A tryptophan sits in a loop of our target, a DUF4388 domain-containing protein from Thermus sp., just after an isoleucine, a leucine and an aspartate. The site around it mixes hydrophobic side chains with serines and charged groups, and we approach it with a 65-residue helical minibinder. Every complex here is a computer model, and every binding outcome is a prediction drawn from those models, not a measurement.

Target sequence: MEGNLNTIPLTELLELIHGHRRSGVLEVKVGPLPLSLRFSAGEVVGAAILDWEGLEALFAFPLHPKEGPFRFQPGPPSQERPLLPFTTLLGEWARVNDEWDRFRTLVDSPSRVLEAIRPTSPYEVFQGGKSVRAAAKAWEVPLLIAMERAYMGVREGDL

Starting binder: GMTLREKFEKWVKEHLKGLKVEKKDLKLVFQLIAFDFVIDKNLTQKEAEEIFEVAKELYEEAKNQ

Predicted complex (target, then binder):
């Protein structure tokens, strides 16, 4: 099954795969970059984009892209557990996307390099310049949490 | 006005300011910067493909420095 998200929204495509209990790999592209989602009996059991896997890969990707080619390659069910129950997964993905949009009003991307104006906790990680993505790894927190901290740091004048 | 390429080149410059990137990480860093630009600017698929080609040119240039 192949198509473009400009004719079917990503959420509807996901619900169709889930509702029919299909197994295989859904691939969705942003330019040349694939987001891959592994389905087993309609549940999402894995995801990957760039160097992220699992929920971090999904939550880095927009839930409502305007367009983009997709392809679903049927395959056998796996014994992997769902990342989350499907309806919970969609709800969390939507919530994360909304929080992301809020944080981006002050920090335009997680690739933005920030530098601490005052090297006070927790912003000392940004001494000498560091992207929010790199800060997330240094803090060992999810990227959304790092974006929230960066957002507050910029808002309060500490970044 | 500025072309899409020029906007992206400015975006890259702003996002790399003060960042020290090892050569082994250059491709990933530029792919992430391009991905974030495409998402932030809500680009079309054709525009996104153009931006990732520019990103490839830029990281190859940086890799050779």

At the start, the binder's first helix lies along the target loop from D108 to V113. Its second helix sets F35 among hydrophobic residues and pairs D36 with target R133, while its third covers target G31, P32 and L33. Each design modifies the running best and is compared with it.

We begin with Q31E+N42Q+E49L, and the modelled interface improves. On the second helix, residue 31 still rests against target L50. The longer glutamine at loop position 42 turns a simple contact with target K66 into a hydrogen bond. On the third helix, leucine reaches target P32 as well as G31, plausibly suiting that nonpolar surface better than glutamate. We cannot divide the credit, and all three substitutions enter the running best.

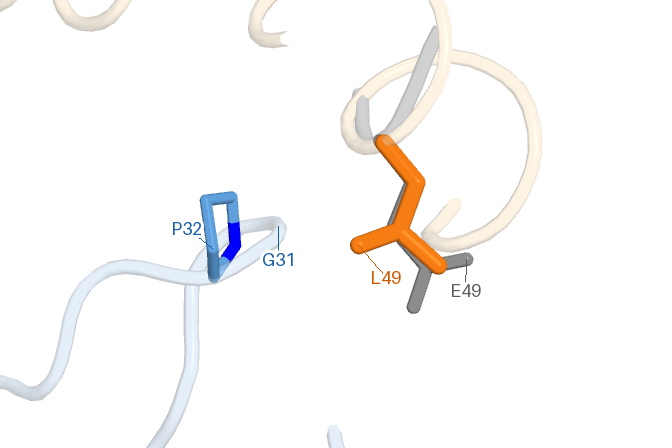
E49L beside target G31 and P32, with the old side chain gray, the new one orange and target residues blue. Dashes in these pictures mark polar contacts in a single prediction; the text counts only contacts that most of the models share.

With L16V, predicted binding is essentially unchanged. This first-helix leucine only grazes target V113, and valine makes no lasting contact, so there seems little to lose. We keep leucine.

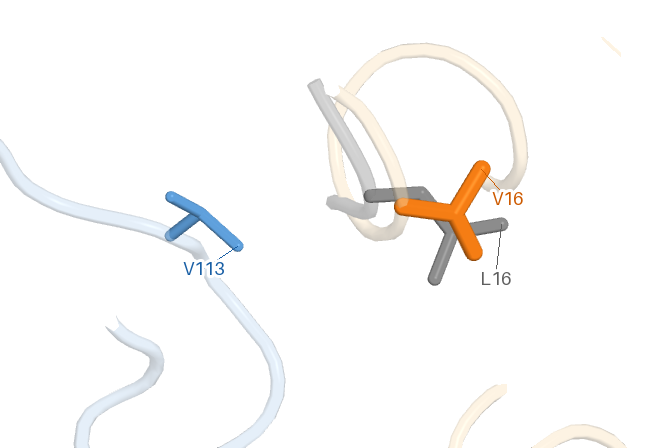
L16V near target V113.

D40E+L49Y+F52E sharply reduces predicted binding. Binder D40, on the second helix, had a salt bridge to target R104, while L49 and F52 covered the target's G31 to L33 stretch. The variant cannot be placed reliably. A charge facing target P32 and L33 is one suspect among three.

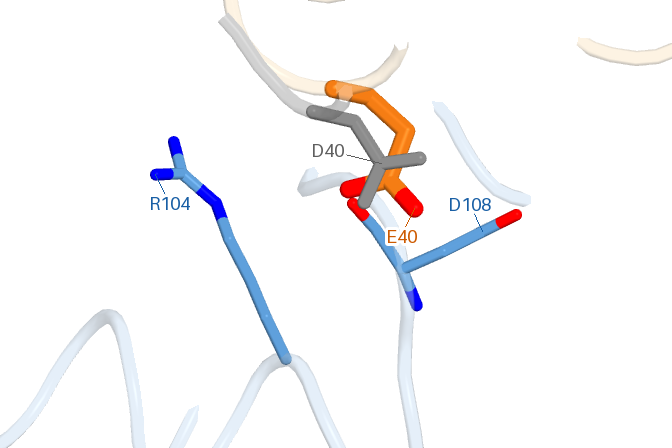
D40E with target R104 and D108.

Under F35E, the modelled interface deteriorates severely. The phenylalanine nestled among target V30, I49, L50 and F61, and with glutamate no dependable arrangement emerges. Burying a carboxylate in this oily patch probably costs too much.

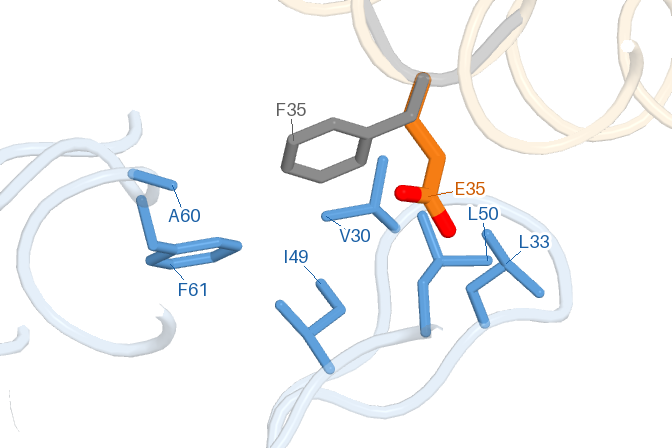
F35E overlaid on the earlier pose, among target V30, L33, I49, L50, A60 and F61.

Next is H15F, and predicted binding is greatly reduced. This first-helix histidine hydrogen-bonds to target S109, lies against S111 and R112, and makes a backbone hydrogen bond with V113. Phenylalanine offers a ring without polar atoms, which may be why the model no longer settles on a complex.

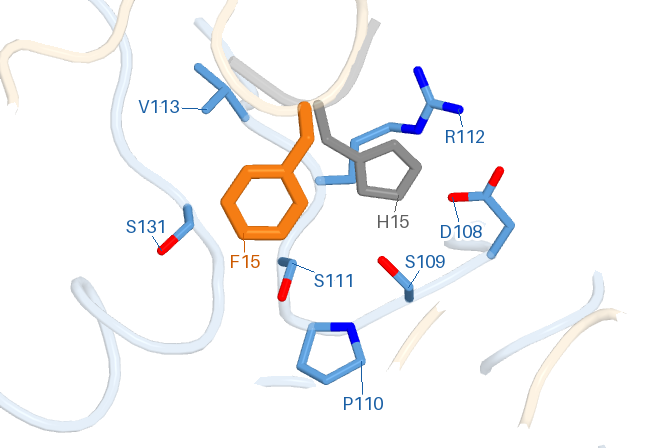
H15F overlaid on the earlier pose, by the target's D108 to V113 loop.

For L16M+T44V+L49F, the modelled interface deteriorates. Methionine finds no stable partner, valine at loop position 44 leans on target E67, and phenylalanine covers target G31 and P32 as leucine did. Binder Q45 stops packing on G31 and engages target K29, E67 and G68. These contacts do not clearly explain the loss.

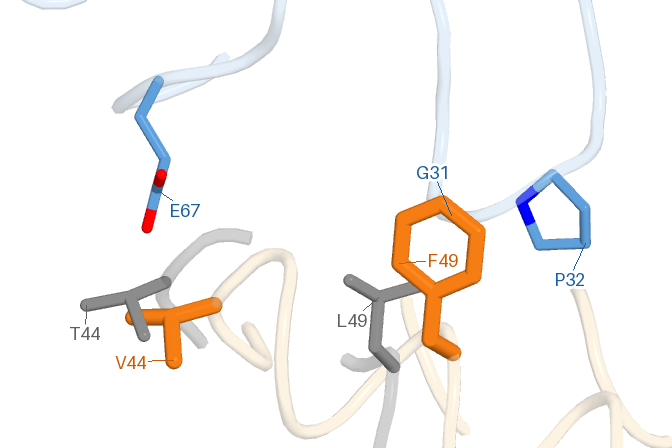
L49F and T44V with target G31, P32 and E67.

E14A+L16K+F52I brings a large reduction in predicted binding. Alanine cannot form the salt bridge that first-helix E14 made with target R112, lysine adds positive charge at a marginal position, and isoleucine replaces the ring on target P32 and L33. With the placement uncertain, we cannot rank these causes.

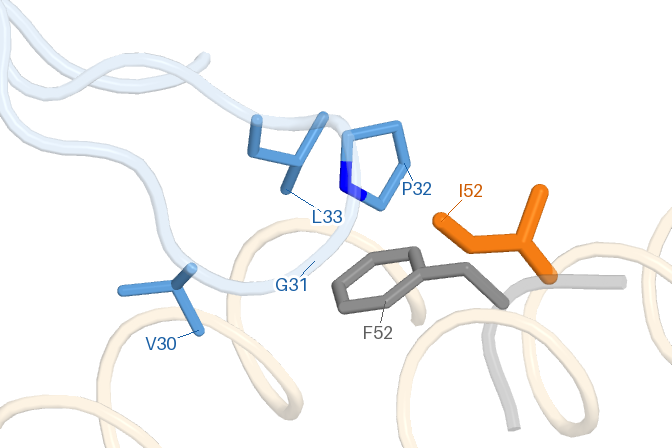
F52I overlaid on the earlier pose, against target V30 to L33.

With H15R+D40L+L49D, the modelled interface deteriorates badly. The substitutions replace the histidine bonded to target S109, remove the acid paired with R104 and put a charge where leucine met G31 and P32. Any of these could contribute, and no credible complex is available to inspect.

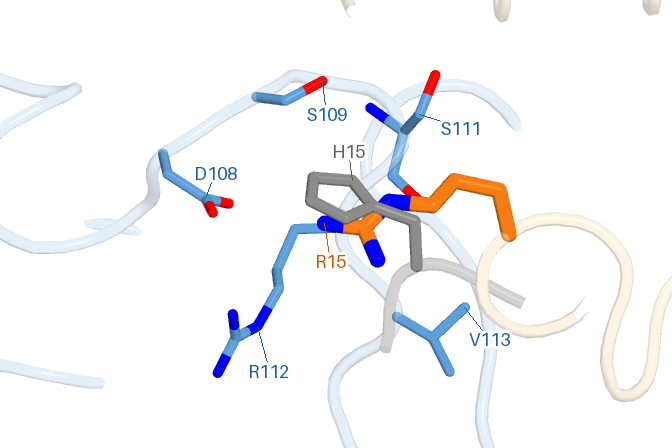
H15R beside target D108, S109, S111, R112 and V113.

I33K reduces predicted binding steeply. This second-helix isoleucine merely brushes target S111, yet the lysine variant has no trustworthy placement. The contacts do not account for this, though isoleucine may support the binder's own fold.

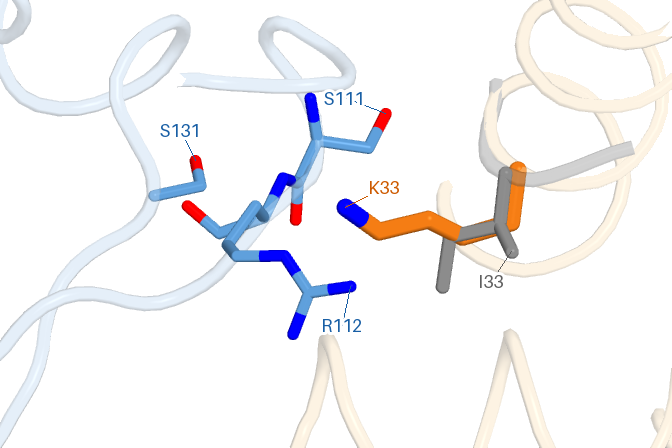
I33K overlaid on the earlier pose, near target S111, R112 and S131.

For W11F+L32F+L49D, predicted binding is reduced. The smaller ring at first-helix position 11 nearly loses target D108 and S109, and aspartate hardly reaches G31 and P32. On the second helix, F32 adds target W52 to leucine's contacts with L50 and R133, while binder F35 loses L50. The lost packing may outweigh the gain.

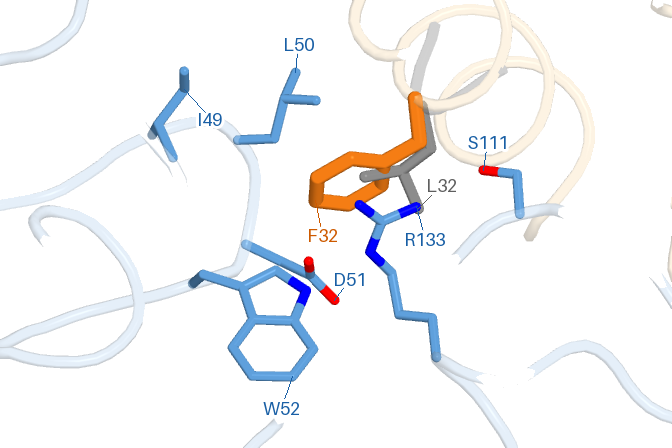
L32F among target I49 to W52, S111 and R133.

Now E14P+L32V+F35I: the modelled interface deteriorates greatly, and the binder sits differently. Proline, which tends to disrupt helices, gives up the salt bridge to target R112. Binder V32 now meets target A60 and W100, and I35 meets L33, I49, W52 and A60. New contacts in a shifted pose need not mean a better fit.

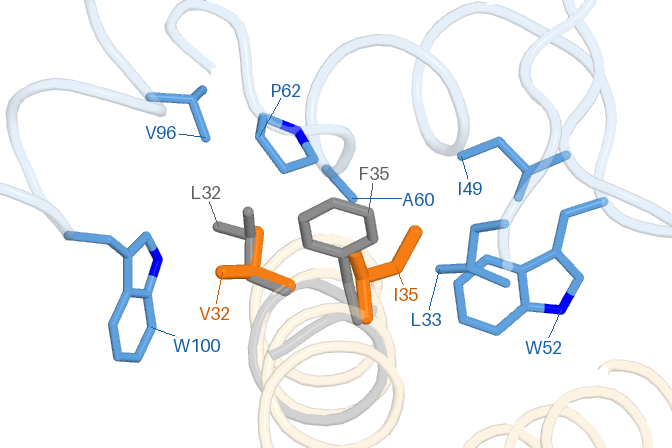
F35I and L32V with the old binder overlaid on the new pose, near target L33, I49, W52, A60 and W100.

F52A alone leaves predicted binding drastically reduced. Alanine is too short to replace the ring against target P32 and L33, and the model finds no convincing complex. We can infer that bulk matters here.

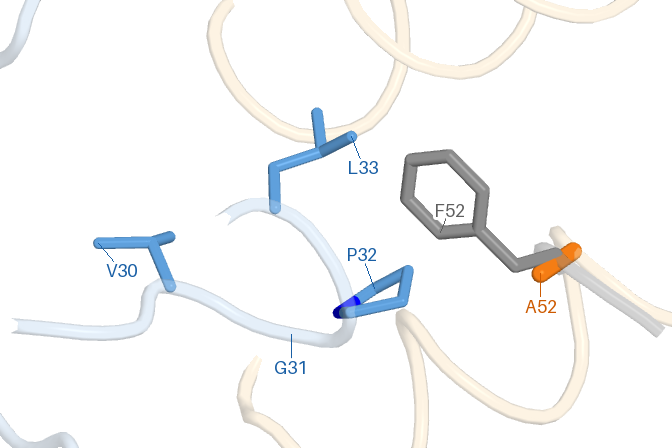
F52A facing target V30 to L33.

With E14R+L49I+F52Y, the modelled interface deteriorates. Arginine gains a salt bridge to target D108 but brings like charge close to R112, the glutamate's former partner. Isoleucine keeps target G31 and loses P32, while tyrosine preserves the phenylalanine's contacts. Repulsion and thinner packing are both plausible causes.

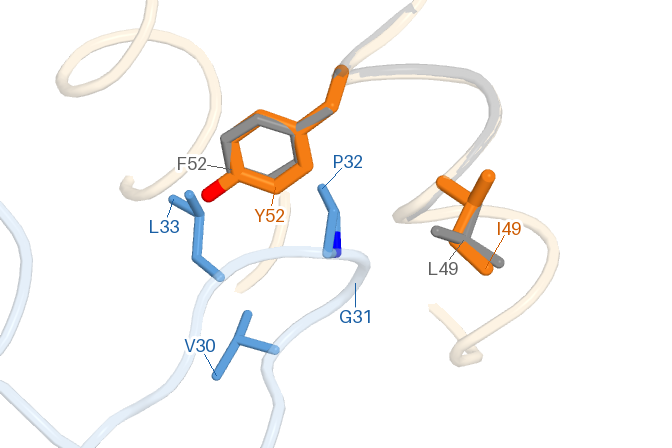
F52Y and L49I over target V30 to L33.

E31F+D40Y+L49Q gives heavily reduced predicted binding. Binder residue 31 still touches target L50. Tyrosine trades the R104 salt bridge for packing on target W100, R104, S109 and P110, and glutamine loses P32. Binder F35 also loses L50, and Q45 shifts its contacts. The added aromatic surface apparently fails to compensate.

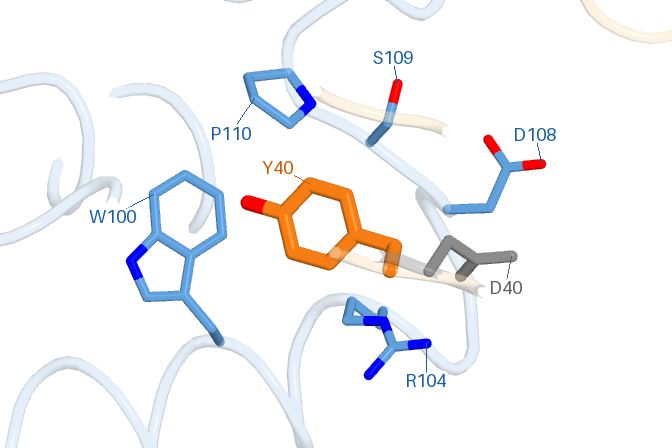
D40Y with target W100, R104 and D108 to P110.

With L32K, the modelled interface improves greatly. Leucine lay against target L50 and R133, whereas lysine forms a salt bridge with D51 and rests on the tryptophan, W52. Binder H15 adds a hydrogen bond to the backbone of target R112, and F35 reaches A60, though V38 loses V30. A long chain with a positive tip seems to suit this aromatic and acidic pair, despite target K137 nearby. This becomes the running best.

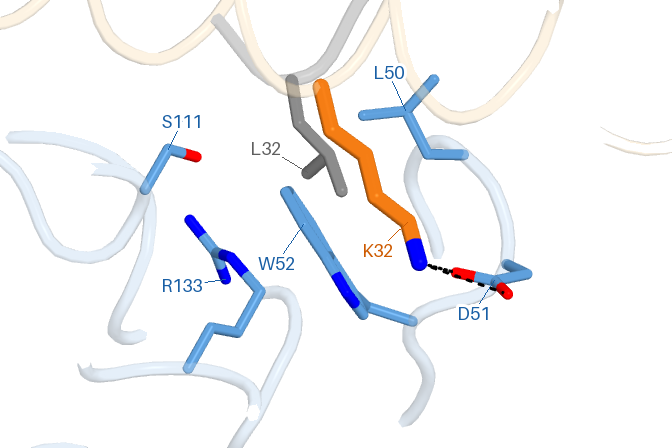
L32K with target L50, D51, W52, S111 and R133.

H15L+D40Y+L49S reduces predicted binding. Leucine still lies against target S111 and R112 but loses the histidine's hydrogen bonds. Tyrosine packs on target W100, R104 and P110, replacing an aspartate that by now scarcely reaches R104, and serine has little hold on G31 and P32. The losses at 15 and 49 are likely contributors.

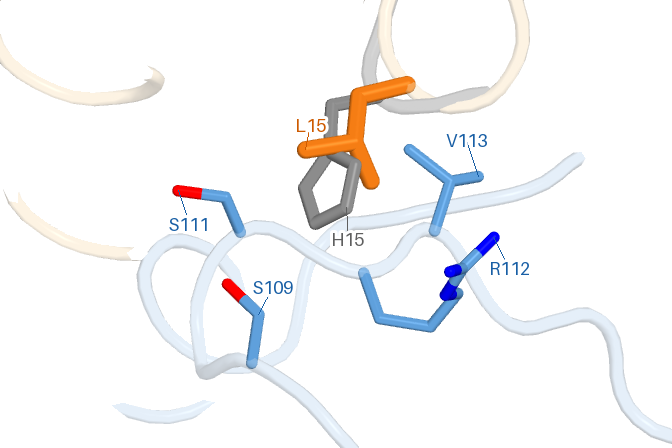
H15L beside target S109, S111, R112 and V113.

For D40S+A48L+L49Y, the modelled interface deteriorates. Serine at 40 and leucine at third-helix position 48 make only glancing contacts. Tyrosine covers target G31 and P32 and hydrogen-bonds to the G31 backbone, but binder Q45 loses its own bond there, and H15 loses its bond to R112. The new bond may simply displace an existing one.

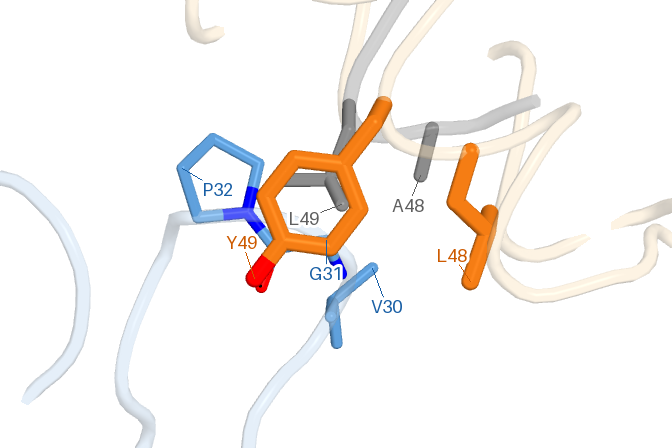
L49Y and A48L with target V30, G31 and P32.

The best design overall is therefore Q31E+L32K+N42Q+E49L. Its predicted binding is greatly improved over the start, and its interface is modelled with confidence.

Final binder: GMTLREKFEKWVKEHLKGLKVEKKDLKLVFEKIAFDFVIDKQLTQKEALEIFEVAKELYEEAKNQ

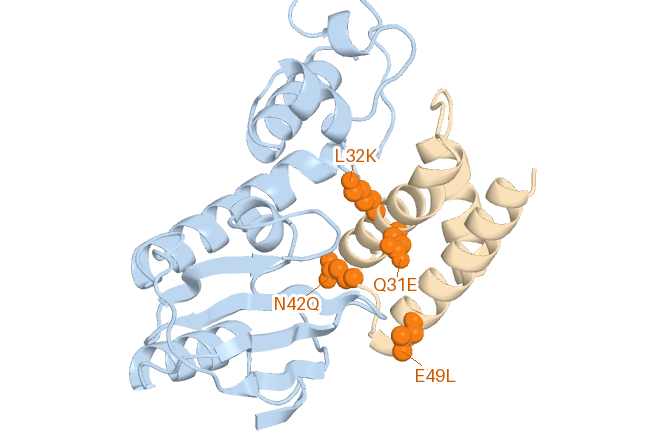
The final complex, with the target pale blue, the binder pale orange and side chains that differ from the start as orange spheres.

So what does this target want? The predictions favor large hydrophobic side chains at two binder positions: F35 among target V30, I49, L50, W52 and A60, and F52 against P32 and L33. They favor lysine at 32, beside target D51 and W52, histidine at 15, bonding to the serine-containing loop, and keeping I33. Support is less direct for W11, for E14 opposite target R112 and for L49 over G31 and P32, since these were only changed in combination. Binder D36 and Q45 supply polar contacts but were never varied, while position 16 tolerates valine. The predictions argue against a negative charge at 35, a tiny side chain at 52, a nonpolar ring at 15, lysine at 33, and assuming that more packing makes up for a lost polar partner.